# Designing a minibinder for an archaeal 2'-5' RNA ligase family protein

The target was a 2'-5' RNA ligase family protein from Archaea.

Target sequence: MMEYLAFFRASEELEQELKSFREGLVKGRKEEVYNFPSAGVHCTLFKAEAEEEDENSILNNLETIRKELGEEGLVATASELDLFAKNSLVLKLERTESLHKLHRGIFVSFLPYIIKGSAYMDRELLTYFGDNYSPHISLARFRAADYVPEEWQEERTKFSGREFQVRDFCLVKADKKAGEEWREVWREAEF

Starting binder: SKFKNFSPKTVRLLRKFVKKHKNLVLRAVFDNEKDTEKAIELLRKEMGEDFEEVLELMNFLFGI

Predicted starting complex, target first:
């Protein structure tokens, strides 16, 4: 069984600005933060566990989703910085119809194949996805609330209103129980 | 954000419906009004007395 993660990246310019901002907040105290996914600074669209034997059935509709988005791709807009769960610093994205529809399309593609279990269906999916989906770019996950530097609050609106072209729409997988690194399953480089 | 409490039965029913009608549901997500109407009518026909709860879950997850 594999964990699957669908995500996209910010524009290169915004990504570099976010990485620089993160470095300024962490100030060399990298032991106080968790590692980030191999995809770097990204926005999670969907995450679930599934069997590799179902992968092709899940991917069958990615071409349809791409067509529904059109050749113009997708523009996202940054909102405010926020602190999720007291220790996860994020940049929220505006909850536009097009972005939400992308999330929902990916969710439809996965739903029949998600491995049954309380961790993913009865709690995680209903808590974080569907109507509750809050698009965001994770910047830093601190190991404890006390490690979060307060100066992010003074910068809460630093990126607000920033529009950017979504890029690198990716699906990756890993056997997280075996400690595997993320591996690319599918990628749409131009979005 | 509100937590919704859906029974395991309701989740199973929606998973089966989406597996059977995946292309229709996917098109309905992307705002094809006729496909949305067709998906809801099929759900009504197939779910019987469970229709309202399964529809609520479908709306919660997919906005249909």
């Amino acid at each position: 069984m594999m964990e699957y993660l669908a995500f996209f990246r910010a524009s290169e310019e915004l990504e570099q600005e976010l990485k620089s901002f993160r470095e300024g907040l962490v100030k060399g105290r990298k032991e106080e933060v968790y590692n980030f996914p191999s995809a770097g600074v990204h926005c999670t669209l969907f995450k679930a566990e599934a069997e590799e034997e179902d992968e092709n059935s899940i991917l069958n509709n990615l071409e349809t989703i791409r067509k529904e988005l059109g050749e113009e791709g997708l523009v996202a807009t940054a909102s405010e910085l926020d602190l999720f769960a007291k220790n996860s610093l994020v940049l929220k994205l505006e909850r536009t119809e097009s972005l939400h529809k992308l999330h929902r399309g990916i969710f439809v593609s996965f739903l029949p194949y998600i491995i049954k279990g309380s961790a993913y269906m009865d709690r995680e999916l209903l808590t974080y996805f569907g109507d509750n989906y809050s698009p965001h770019i994770s910047l830093a996950r601190f190991r404890a609330a006390d490690y979060v530097p307060e100066e992010w609050q003074e910068e809460r609106t630093k990126f607000s209103g920033r529009e950017f072209q979504v890029r690198d729409f990716c699906l990756v997988k890993a056997d997280k129980k075996a400690g595997e690194e993320w591996r690319e399953v599918w990628r749409e480089a131009e979005f | 954000s509100k937590f919704k409490n859906f029974s395991p039965k309701t989740v199973r029913l929606l998973r089966k419906f989406v597996k059977k009608h995946k292309n229709l549901v996917l098109r309905a997500v992307f705002d094809n009004e006729k496909d949305t109407e067709k998906a809801i009518e099929l759900l009504r026909k197939e779910m019987g007395e469970d229709f309202e709860e399964v529809l609520e879950l479908m709306n919660f997850l997919f906005g249909i």

Every structure and binding effect described here came from prediction rather than measurement.

## The far end of helix 1

We begin with F30E. The binder's Phe30, in helix 1, lay against the target's Ile65, Glu68 and Lys101. With this edit, the complex was predicted to form far less readily. No reliable binding arrangement emerged, perhaps because a negative charge was unwelcome beside the target's Glu68.

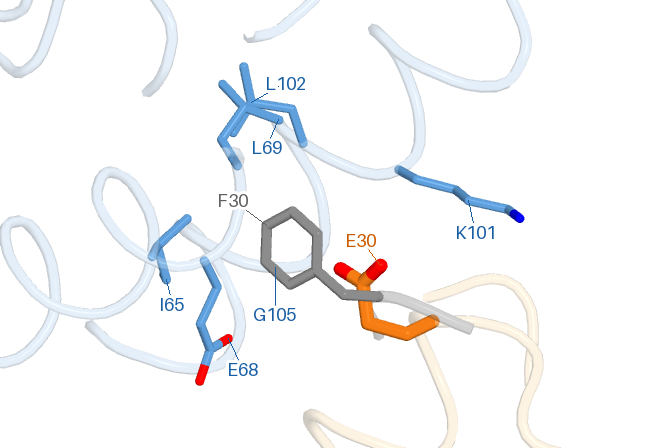
F30E near Ile65, Glu68 and Lys101, with the old side chain gray, the new one orange and target residues blue. In every panel, a dashed line is a polar contact in that particular model; the text goes by what most predictions agree on, which may be fewer bonds.

F30Y added just a hydroxyl to that same ring. In its presence, predicted binding appeared greatly diminished. Tyr30 kept the old partners, reached the target's Leu69 and hydrogen-bonded to the backbone of Lys101. Those contacts did not explain the loss, although the longer ring may have fitted awkwardly. The starting binder remained the running best.

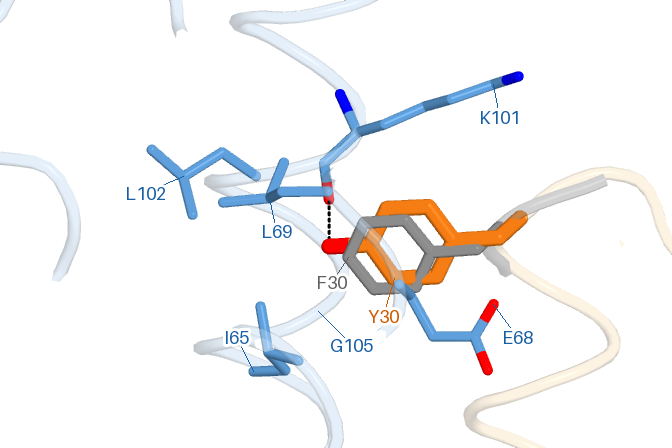
F30Y among the target's Ile65, Glu68, Leu69 and Lys101.

## Helix 3 and the wider binding face

F62R took us to helix 3, where the binder's Phe62 rested on the target's Phe107, Val108 and Leu111. This edit likely disfavored complex formation, and heavily. The binder could not be placed with confidence. A long, positive side chain probably suited neither that greasy patch nor the target's nearby Arg104.

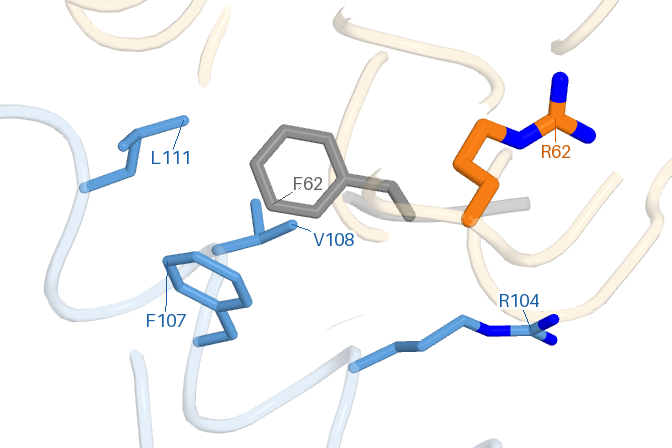
F62R with the target's Arg104, Phe107, Val108 and Leu111.

Next came L14E/K22R/L26F/D31M. The binder's Leu14 touched the target's Leu111, Lys22 met Ser57 and Asn61, and Asp31 formed a salt bridge with Lys101. Binder Leu26 nestled among the target's Asn61, Thr64, Ile65, Gly105 and Val108. For this variant, the computed strength of binding shrank sharply, and no dependable pose remained. Charge at position 14 or bulk at 26 could have been responsible, but the edits were not separated.

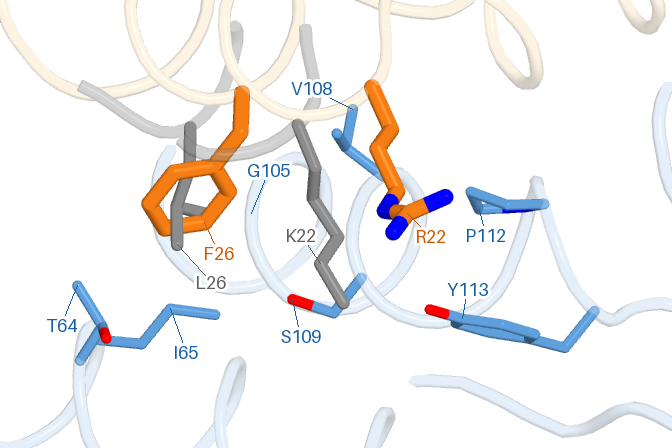
L26F and K22R near the target's Thr64, Ile65, Val108 and Pro112.

In K2E/R12Y/F60G/G63L, the main contact at stake was the binder's Phe60, which lay on the target's Leu126 and Asp131. Binder Lys2 made a backbone hydrogen bond to the target's Asn132, while Arg12 and Gly63 only grazed Lys116 and Arg104. The modelled bond with the target was much weaker than in the running best. Gly60 retained a backbone hydrogen bond with Asp131, but Glu2 and Tyr12 found no lasting partner, and Leu63 stayed marginal. Glycine may have loosened helix 3, though any of the edits could have contributed.

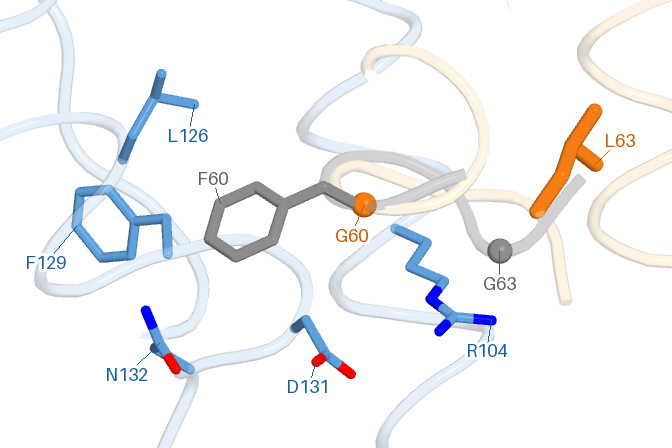
F60G and G63L with the target's Arg104, Leu126 and Asp131.

F6I/K19Y/N23Q/F60Q also replaced Phe60, along with binder residues that touched the target's Leu126 (Phe6), touched Pro112 (Lys19) and brushed Asn61 (Asn23). The complex was expected to form about as readily, so the starting binder stayed. Ile6 still met Leu126, Tyr19 added the target's Tyr113, and Gln60 kept the backbone bond to Asp131. The ring at position 60 seemed dispensable, perhaps because the binder's Phe3 now covered Leu126.

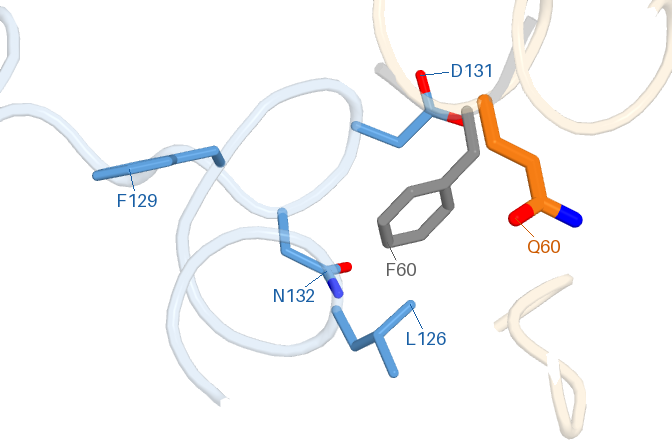
F60Q beside the target's Leu126, Phe129, Asp131 and Asn132.

D31G/F60A/L61V/F62A shrank four binder side chains. Asp31 had paired with the target's Lys101, Phe60 had covered Leu126 and Asp131, and Leu61 and Phe62 had shared the patch around Phe107 and Leu111. With these edits, predicted binding appeared greatly enhanced, and this design became the running best.

The salt bridge was gone, and Ala62 hardly reached the target. However, the backbones of Ala60 and Val61 now hydrogen-bonded to the target's Arg104, while Ala60 still held Asp131 and Val61 still touched Phe107. In helix 1, Arg27 gained the target's Glu68 and Phe30 gained Leu69. Smaller side chains may have let the binder settle more comfortably, but no single edit could take the credit.

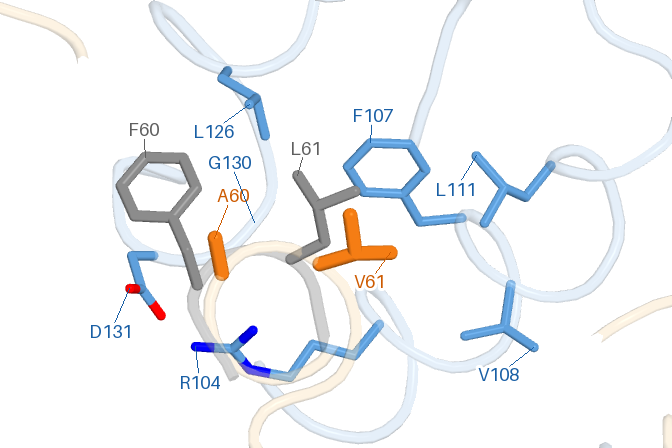
F60A and L61V with the target's Arg104, Phe107, Leu126 and Asp131.

## The N-terminal loop and the helix flanks

On this new background came N5R/F6R/K19Y/N59L. The binder's Asn5 and Phe6 met the target's Asp122, with Phe6 also on Leu126. Lys19 touched the target's Pro112 and Tyr113, and Asn59 skimmed Arg104 and Asp131. Together, the edits likely left complex formation unaffected and were not kept. Arg6 formed a salt bridge with Asp122 but gave up Leu126, and the binder's Arg15 lost hydrogen bonds to the target's Leu111 and Pro112. Gains and losses may have cancelled.

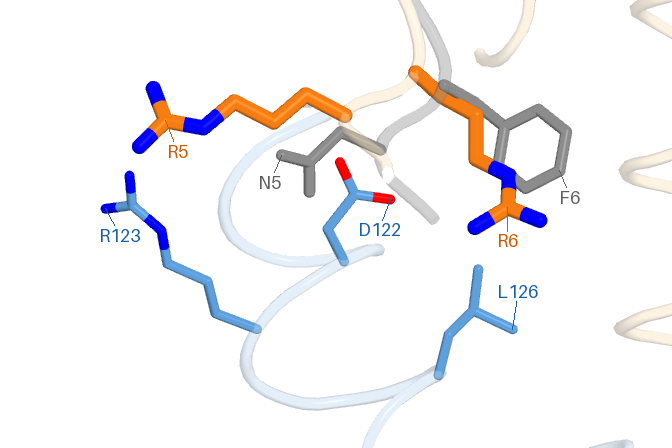
F6R and N5R near the target's Asp122, Arg123 and Leu126.

N59R changed only that peripheral asparagine in helix 3. For this variant, the predicted strength of binding persisted, and the running best stood. Arg59 was just as loosely engaged with the target's Arg104 and Asp131, suggesting that this position mattered little.

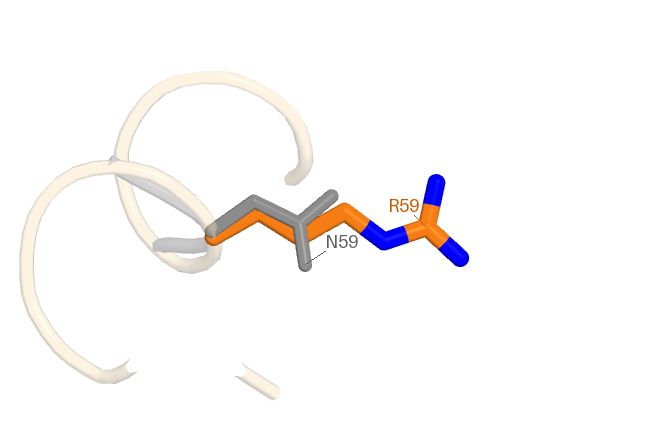
N59R, with no target residue close enough to be drawn.

R15K concerned a busier residue. The binder's Arg15 leaned on the target's Leu111 and Pro112 and hydrogen-bonded to their backbones and that of Ile114. The computed bond with the target was about as strong as in the running best, which stayed. Lys15 preserved the packing and the bond to Ile114. A long side chain with a positive tip was apparently enough for these backbone carbonyls.

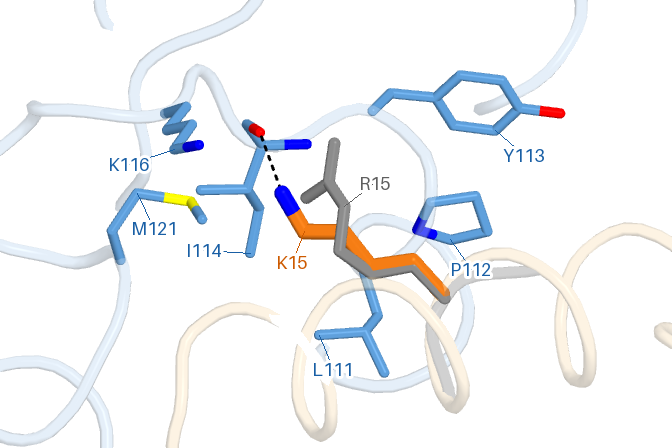
R15K beside the target's Leu111, Pro112 and Ile114.

L26I reshaped the binder leucine that touched the target's Asn61, Thr64, Gly105 and Val108. The complex was predicted to form about as readily, and Leu26 was retained. Ile26 traded Gly105 and Val108 for the target's Ile65, so a similarly sized aliphatic residue seemed to serve equally well.

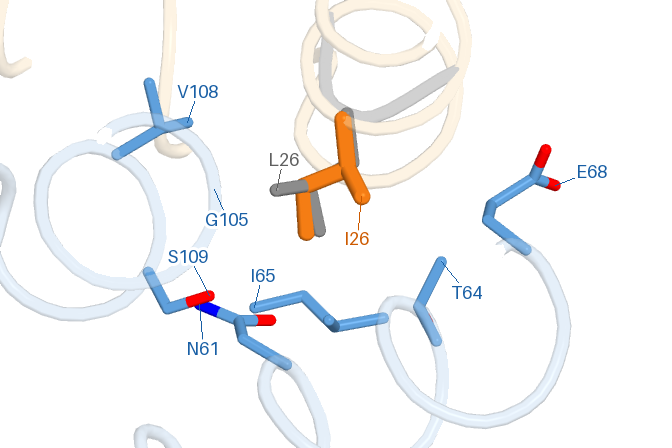
L26I among the target's Asn61, Thr64, Ile65 and Val108.

## The C-terminal turn and its partners across the binder

G63Q put a side chain just beyond helix 3, where the binder's Gly63 scarcely met the target's Arg104. In its presence, modelled binding appeared diminished. Gln63 lay against Arg104 and hydrogen-bonded to it and to the target's His100, yet the binder's Phe30 lost the target's Leu102. New hydrogen bonds did not guarantee a gain, and glycine's small size or flexibility may have mattered more.

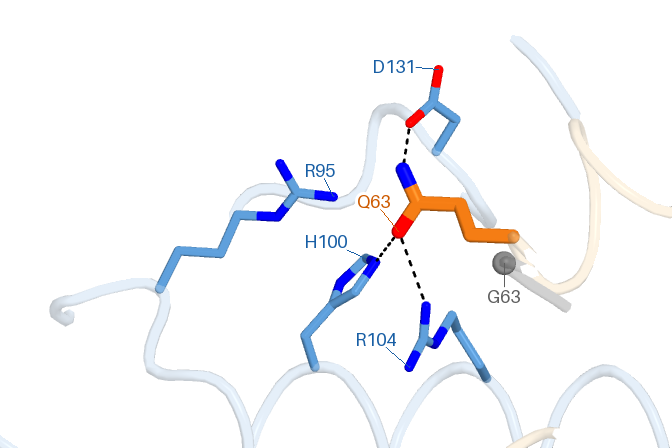
G63Q with the target's His100, Arg104 and Asp131.

R15H/V29L/F30M/A60S touched several established contacts. Binder Arg15 held the target's backbone around Pro112, Val29 met Lys101 and Arg104, Phe30 filled the site around Ile65 and Leu69, and Ala60 made backbone bonds to Arg104 and Asp131. The combination was predicted to disfavor complex formation severely, leaving no trustworthy pose. Histidine may have lacked the reach and charge of arginine or lysine, but its effect was not isolated.

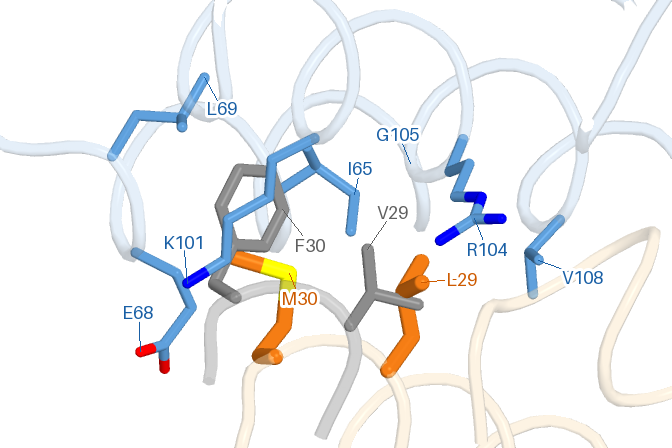
F30M and V29L near the target's Ile65, Glu68, Lys101 and Arg104.

In F3L/R27H/A62Y/G63L, the binder's Phe3 had touched the target's Asp122 and Arg123, Arg27 had touched Glu68, and Ala62 and Gly63 had been at the fringe near Arg104. The expected strength of binding fell steeply. Leu3 moved to the target's Thr127, His27 hydrogen-bonded to Glu68, Tyr62 engaged His100, Arg104 and Asp131, and Leu63 reached Val108. Meanwhile, the binder's Leu26, Val29 and Phe30 each lost contact with part of the target. Bulk near the C-terminus may have unseated helix 1.

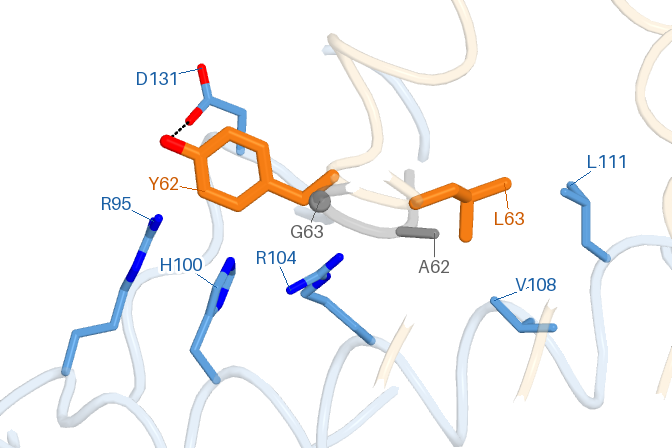
A62Y and G63L with the target's His100, Arg104, Val108 and Asp131.

K4H/F6H/A60E/A62V altered both ends of the binder. Lys4 had no regular partner, Phe6 met the target's Asp122 and Leu126, Ala60 bonded to Arg104 and Asp131, and Ala62 brushed Arg104 and Val108. The predicted bond with the target was weaker than in the running best. Glu60 kept the backbone bonds and reached Leu126, but neither histidine engaged, and the binder's Val11 lost the target's Met121. A looser N-terminal region, or an acid beside Asp131, might have been the cost.

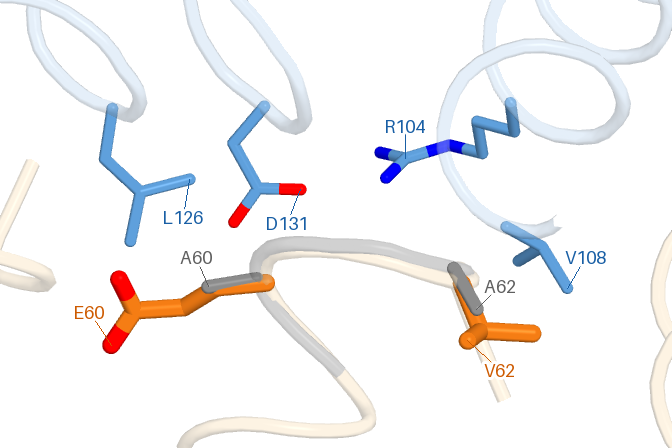
A60E and A62V near the target's Arg104, Val108, Leu126 and Asp131.

## Helix 1 and the Asp131 loop

K22M replaced a binder lysine in the middle of helix 1 that now only skirted the target's Asn60 and Asn61. With this edit, the complex was predicted to form more readily, and the design became the running best. Met22 settled against the target's Asn61, Val108, Ser109 and Pro112, and the binder's Leu26 regained Ile65. A flexible, uncharged side chain probably filled this partly hydrophobic surface better than lysine had.

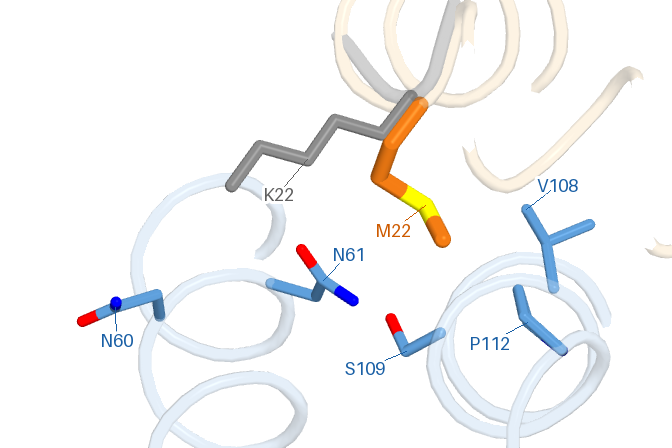
K22M with the target's Asn61, Val108, Ser109 and Pro112.

In S1A/P8S/F30Q/A60N, the binder's Ser1 and Ala60 had contacted the target's Asp131, Pro8 had touched Ser118, and Phe30 had occupied its site around Ile65. With these edits, computed binding appeared unaffected, and they were not adopted. Ala1 and Ser8 disengaged, and Gln30 kept only a backbone hydrogen bond to the target's Lys101. Asn60 gripped Asp131 more extensively and bonded to Arg104, which may have compensated. In this setting, at least, Phe30 was not indispensable.

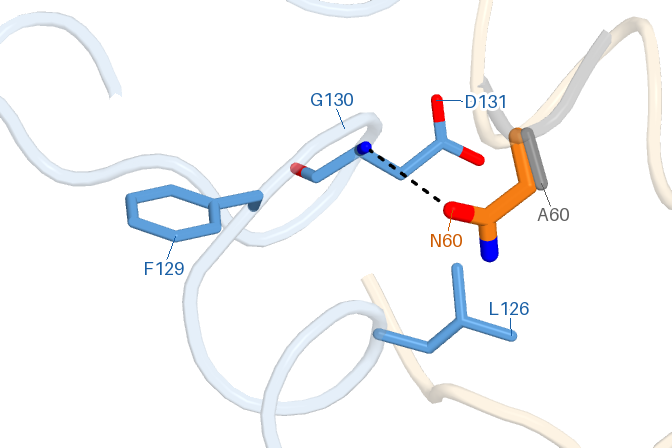
A60N beside the target's Leu126, Gly130 and Asp131.

## What the target wants from a binder

The best design overall carried K22M/D31G/F60A/L61V/F62A. It was predicted to bind far better than the starting binder, with a confidently modelled interface.

Final binder: SKFKNFSPKTVRLLRKFVKKHMNLVLRAVFGNEKDTEKAIELLRKEMGEDFEEVLELMNAVAGI

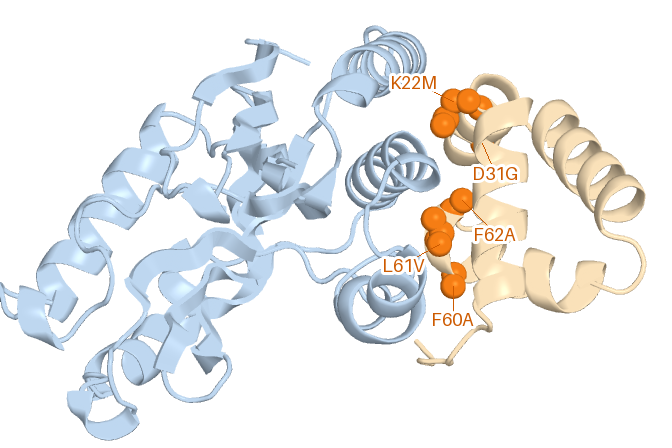
The final complex, with the target pale blue, the binder pale orange and side chains that differ from the start as orange spheres.

The predictions favored a largely hydrophobic face on helix 1. Binder Leu14, Val18, Met22, Val25 and Leu26 covered the target from Leu111 and Pro112 across Val108 to Ile65, with Val29 and Phe30 continuing toward Lys101. Position 22 preferred methionine to lysine, position 26 accepted leucine or isoleucine, and position 15 was served by arginine or lysine. Phenylalanine was the safest choice at 30, although glutamine was tolerated alongside other edits. At the binder's N-terminus, Phe3 and Phe6 covered the target's Leu126.

At the other end, the predictions favored small residues at binder positions 60 to 63, with the backbone of 60 bonded to the target's Asp131 and Val61 against Phe107. They argued against glutamate or tyrosine at 30, arginine at 62 and larger replacements for Gly63, and they gave little reason to add polar contacts at the expense of helix 1 packing.